Q: What surface of the target does this binder cover?

A: It covers a largely hydrophobic patch of the trehalose operon transcriptional repressor from Ligilactobacillus. Strands, helices and loops all contribute, with several phenylalanines lying among charged and polar groups. Every structure here, and every gain, loss or tie in binding, is computed rather than measured.

Q: The target sequence is: MAKSKGSVVLDIQKFTFPISGITSFKELNRSLNMHAKTTVLKQVNTLAPKRFMDINIDNQQAIFVERLRTIDDLPVVLDQDYLLTPPVSSLPAGVAEDSIYEYLEKELHLKVSYATKAITVEKAADDIAEKLQLDDDKLVVIVRSLSYLDDTTLFQLTSSYHRPDKFKFIDFARRKKI

The starting design, a 64-residue minibinder, is: SEYERLRKEFNDAFYEDMEKYNNDDPDVQEYSERFMKAYERFLEYLKKHDPEKALLLYLLFQSH

The two are predicted to dock like this:
């Protein structure tokens, strides 16, 4: 079990999620007639983190994108993505507000295939807590992902921060029997 | 209720897939497919009956 200063960490459980039938958040929101939106808080070229989900990432250039998702003006998800360059050669203005994966497939012709994901519950840094308007305990559900193309090329690192009060219908903390 | 059944099926499949993956079990692909199907059934139910939960579940696993 990892221990970090000022944080609560549950046992990290990893899983693989096949990516099929990609429907964008915007398309789903429209089809369900919901009042949700995406706000791009930041998009910059930078270096990827040197280490992410137990892998080392050496001198890798990336496009960093931070997006806030709201439902009825309440922030529910904060997504931080590193799109690795290569293979993601560019991300034009406006794409992150719509669908990054649709752009990758239709314009860059990248075949997105699967992700390896890990879920933790942690105490959020103040910046994250402010953006998500978290309760005083600052607890946040974090889904970290390594996303791969069909040829197994790693193309994306994601940290997705979710309000725990909105996700009580999912059991994030199941004890293992010893 | 159908909600409770689908939620339980989803949560059980989720943890079974994680267990197979983390133990390097040779059956992991079979359980990953079972989890994906349980996720899809739960998501389709939520799209019809609780669209907010559908968006939240989608954001957890598929939104990029």

How do they fit together?

A: The binder's third helix lays Leu55, Leu56, Leu59 and Leu60 against the target. Its first helix runs past target Phe15 and Ile170, and its second meets target Phe17. Each round makes two substitutions in the baseline, the best binder so far.

Q: Does Tyr15Met/Leu55Phe make this binder stickier to the target?

A: No, it is predicted to be about equally sticky, so the baseline stays. In the first helix, methionine loses the tyrosine's hydrogen bond to the backbone of target Asp171 but still touches target Arg174. Phenylalanine at 55 keeps the leucine's target neighbours, including Phe25, Leu28, Leu32 and Ile71, and adds Ala36. Both changes may be harmless, or they may cancel.

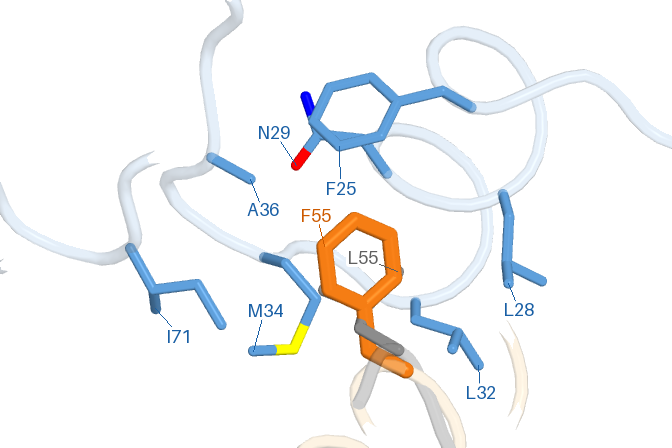
Leu55Phe is shown with the old side chain gray, the new one orange, and target residues including Phe25, Leu32 and Ala36 blue. In every panel, a dashed line is a polar contact in that particular model; the text goes by what most predictions agree on, which may be fewer bonds.

Q: Should Phe14Ile/Leu57Lys be avoided?

A: Yes, predicted binding drops sharply, and no reliable bound arrangement emerges. In the baseline, binder Phe14 rests on target Phe15 and Ile119, and binder Leu57 on target Phe169. Shrinking one hydrophobic side chain and charging the other could each be costly.

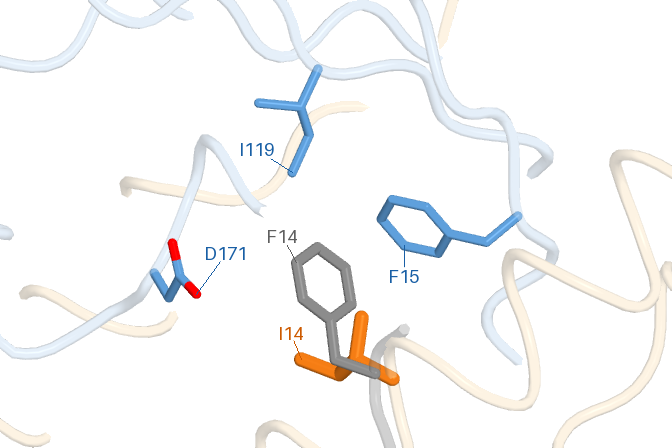
Phe14Ile is overlaid on the baseline pose beside target Phe15, Ile119 and Asp171.

Q: Does Glu40Gln/Leu55Ile make this a better binder?

A: No, a far worse one is predicted, with no trustworthy placement. Binder Glu40, in the second helix, has no stable target contact, so suspicion falls on position 55. Isoleucine branches closer to the backbone than leucine and may fit that pocket poorly, though the pair cannot be separated.

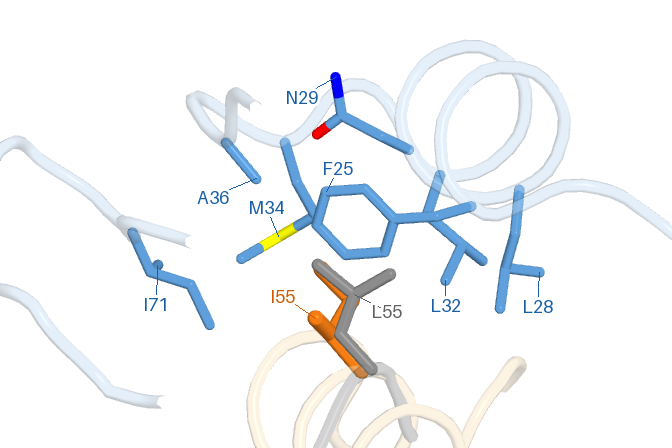
Leu55Ile is superimposed on the baseline pose among target Phe25, Leu28, Leu32 and Ile71.

Q: Does Phe10Arg/Met36Ile make the binder stickier?

A: No, it is modelled as much less sticky, and its position becomes uncertain. Binder Phe10 normally leans on target Ile170, and binder Met36 on target Phe17. Arginine brings charge to a greasy contact, while isoleucine may lack methionine's reach.

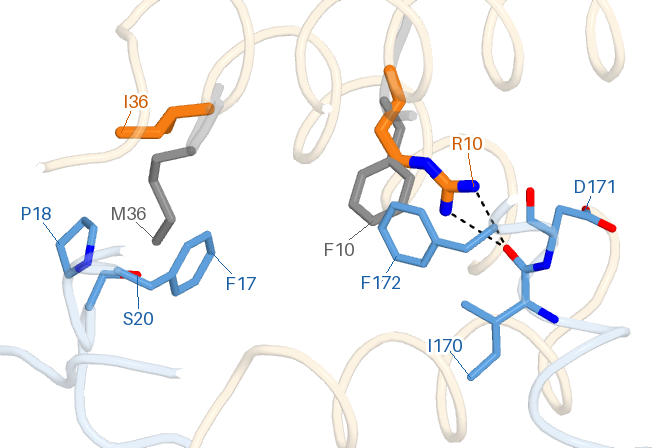
Phe10Arg and Met36Ile appear with target Phe17, Pro18, Ile170 and Phe172.

Q: Should Leu46Phe/Leu60Gly be avoided?

A: Yes, computed binding falls steeply, leaving no dependable complex. Binder Leu46 only grazes target Phe169, but binder Leu60 nestles among target Val143, His162, Phe167 and Phe172. Glycine probably empties that pocket and loosens the helix, and added bulk at 46 may contribute.

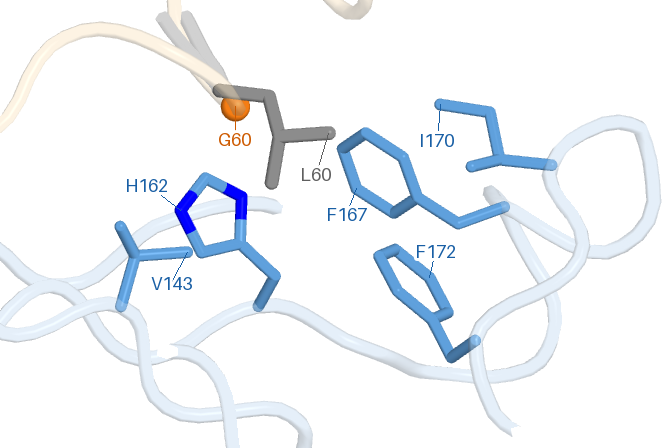
Leu60Gly is laid over the baseline pose near target Val143, His162, Phe167 and Phe172.

Q: Does Phe10Tyr/Asp17Ser give a better binder?

A: No, the prediction is a much worse one that cannot be placed reliably. Both sites are in the first helix. Tyrosine adds a hydroxyl to the ring that meets target Ile170, perhaps burying it without a partner. Binder Asp17 only brushes target Phe15 and Thr16, but its replacement could also matter.

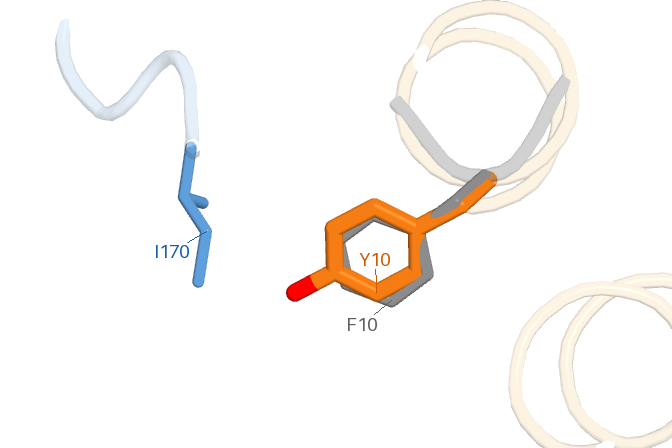
Phe10Tyr is overlaid on the baseline pose next to target Ile170.

Q: Is the binder stickier with Asp12Val/Leu55Tyr?

A: No, it is expected to be far less sticky, with no clear docking position. Valine removes the salt bridge from binder Asp12 to target Arg174 and suits helices poorly. Since phenylalanine at 55 appears tolerated, any trouble from tyrosine plausibly comes from its hydroxyl entering a hydrophobic pocket.

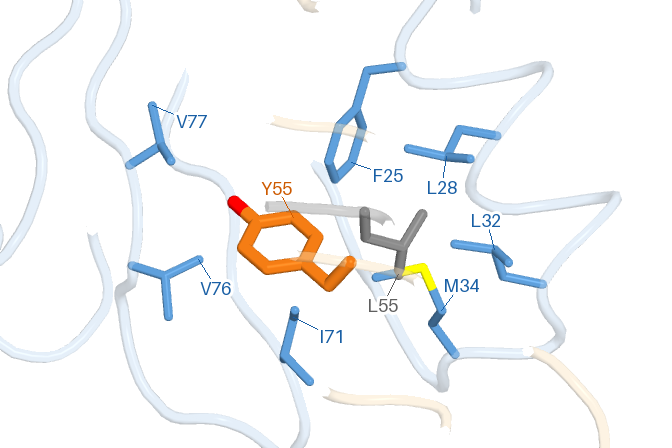
Leu55Tyr is shown among target Phe25, Leu28, Ile71 and Val76.

Q: Should Tyr15Phe/Leu56Ile be avoided?

A: Yes, predicted binding drops a long way, and the new contacts cannot be read reliably. Phenylalanine lacks the hydroxyl of binder Tyr15, yet so does methionine in the neutral first round. That points tentatively to binder Leu56, whose fit against target Ile71, Val76, Lys166, Phe167 and Phe169 may depend on leucine's shape.

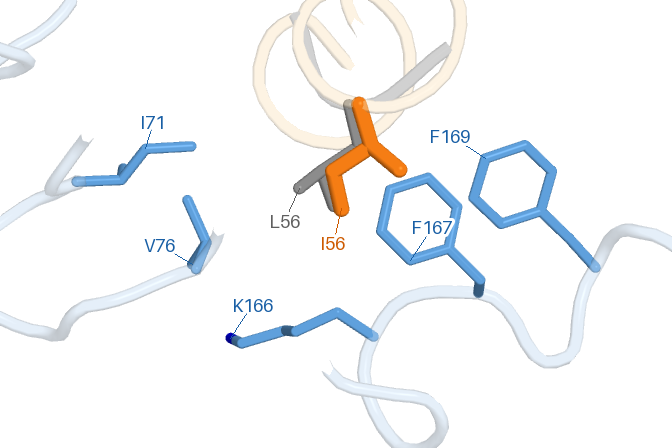
Leu56Ile is superimposed on the baseline pose with target Ile71, Val76, Phe167 and Phe169.

Q: Does Asn11Ala/His64Asp make this a better binder?

A: Yes, it does in the predictions, and both substitutions enter the baseline. Alanine gives up a hydrogen bond to the backbone of target Asp171. At the binder's tip, histidine contacts only target Tyr101, whereas aspartate hydrogen-bonds to target Ser99 and the backbone of Ile100 and Tyr101, while its own backbone bonds to target Arg67. Binder Ser63 also gains a bond to target Lys117. A small carboxylate suits exposed backbone amides and may anchor the tail, though helix-friendly alanine could help too.

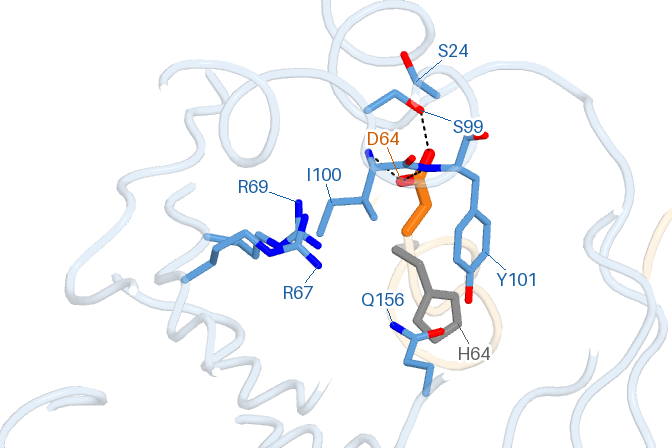
His64Asp appears with target Arg67, Ser99, Ile100 and Tyr101.

Q: Does Tyr21Met/Leu55Arg make this new baseline stickier?

A: No, it is computed to be far less sticky, without a credible bound position. Arginine likely forces a charge into the hydrophobic pocket around binder Leu55. Methionine also removes a first-helix ring that lies against target Lys14, Phe15 and Thr116.

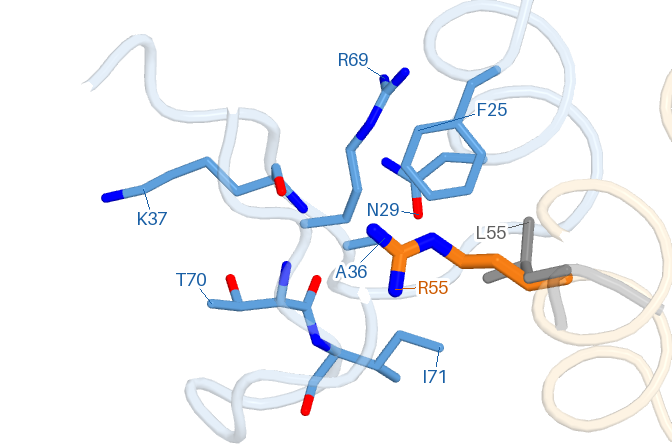
Leu55Arg is laid over the baseline pose near target Phe25, Asn29, Arg69 and Ile71.

Q: Should Phe35Ala/Pro51Ile be avoided?

A: Yes, modelled binding weakens greatly, and the complex is uncertain. Alanine removes the ring that binder Phe35 sets against target Phe17. Binder Pro51 touches target Leu32 and Met34 at the start of the third helix, so replacing it may disturb both packing and local shape.

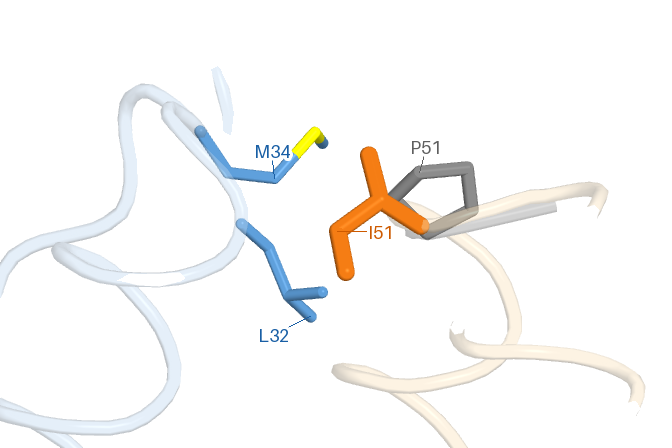
Pro51Ile is overlaid on the baseline pose beside target Leu32 and Met34.

Q: Does Lys47Leu/Lys53Phe make a better binder?

A: No, a worse one is predicted. Leucine at 47 keeps target Leu28 but loses Leu32, and phenylalanine at 53 meets target Lys168 instead of Phe169. The first helix gains contacts, while binder Phe42, Pro51 and Leu55 lose some. The extra hydrophobic surface seems to shift the packing without improving it.

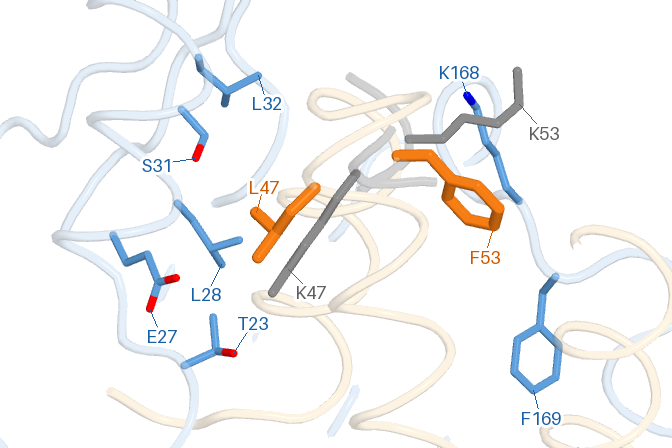
Lys47Leu and Lys53Phe are shown with target Leu28, Leu32, Lys168 and Phe169.

Q: Does Leu60Phe/Gln62Glu make the binder stickier?

A: Yes, it is predicted to be stickier, and both substitutions join the baseline. Phenylalanine keeps the leucine's contacts with target His162, Phe167, Ile170 and Phe172 and also reaches Ile119 and Val143, suggesting a better-filled pocket. In the tail, glutamate settles against target Phe17, which glutamine only skims. Either substitution may account for the gain.

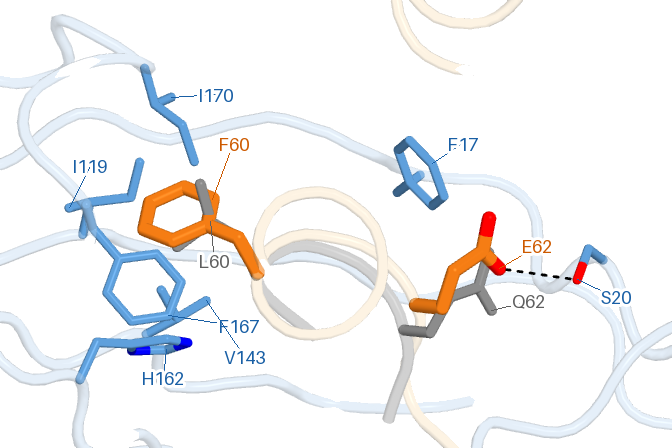
Leu60Phe and Gln62Glu appear with target Phe17, Ile119, Val143 and Phe167.

Q: Should Ala11Arg/Leu56Ile be avoided?

A: Yes, predicted binding drops. Arginine at 11, like alanine, hardly engages the target. Isoleucine at 56 keeps target Lys166 and Phe169 but loses Ile71, Val76 and Phe167. This second setback involving Leu56Ile strengthens the case for leucine, although neither round isolates it.

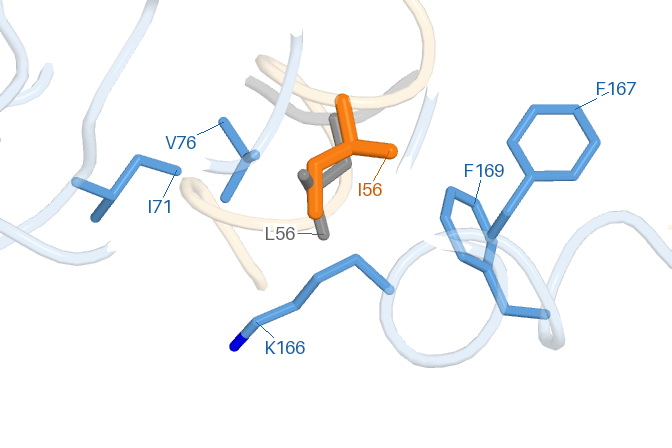
Leu56Ile is shown with target Ile71, Val76, Lys166, Phe167 and Phe169.

Q: Does Met18Thr/Leu46Ile make this a better binder?

A: No, a far worse one is expected, with no convincing placement. Binder Met18 stretches from the first helix to target Gln13 and Phe15, which short, polar threonine may not reach. Binder Leu46 scarcely meets the target, so contacts say little about its role.

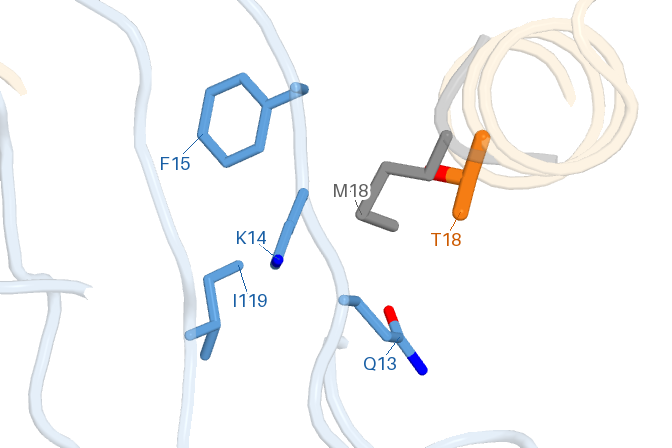
Met18Thr is superimposed on the baseline pose near target Gln13, Lys14 and Phe15.

Q: Which design comes out best overall?

A: The one carrying Asn11Ala/Leu60Phe/Gln62Glu/His64Asp, which is predicted to bind far better than the start and has a confidently modelled interface.

Its sequence is: SEYERLRKEFADAFYEDMEKYNNDDPDVQEYSERFMKAYERFLEYLKKHDPEKALLLYLFFESD

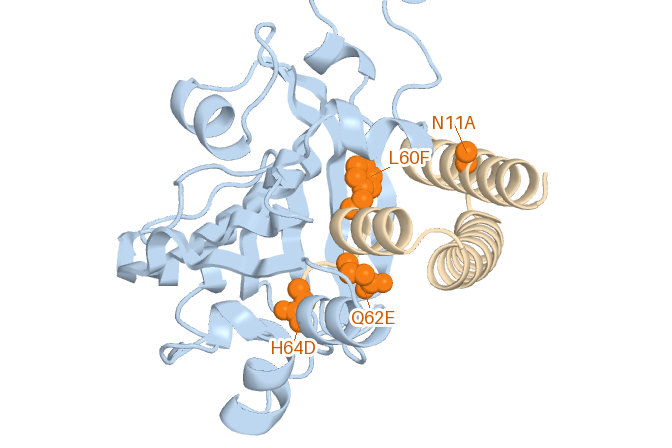
The whole final complex shows the target in pale blue and the binder in pale orange, with side chains that differ from the start as orange spheres.

Q: What does this target want from a binder?

A: The predictions favor a closely fitted hydrophobic third helix: leucine or possibly phenylalanine at binder position 55, leucine at 56, and phenylalanine at 60 beside target Phe167. They favor keeping binder Phe10, Phe14, Met18, Phe35 and Met36 over target Ile170, Phe15 and Phe17. In the tail, they favor glutamate at 62 and aspartate at 64, the latter hydrogen-bonding around target Ser99.

Because substitutions come in pairs, each single preference is an inference. The predictions disfavor charges or hydroxyls at binder positions 10 and 55, isoleucine at 55 or 56, and smaller side chains at established hydrophobic contacts.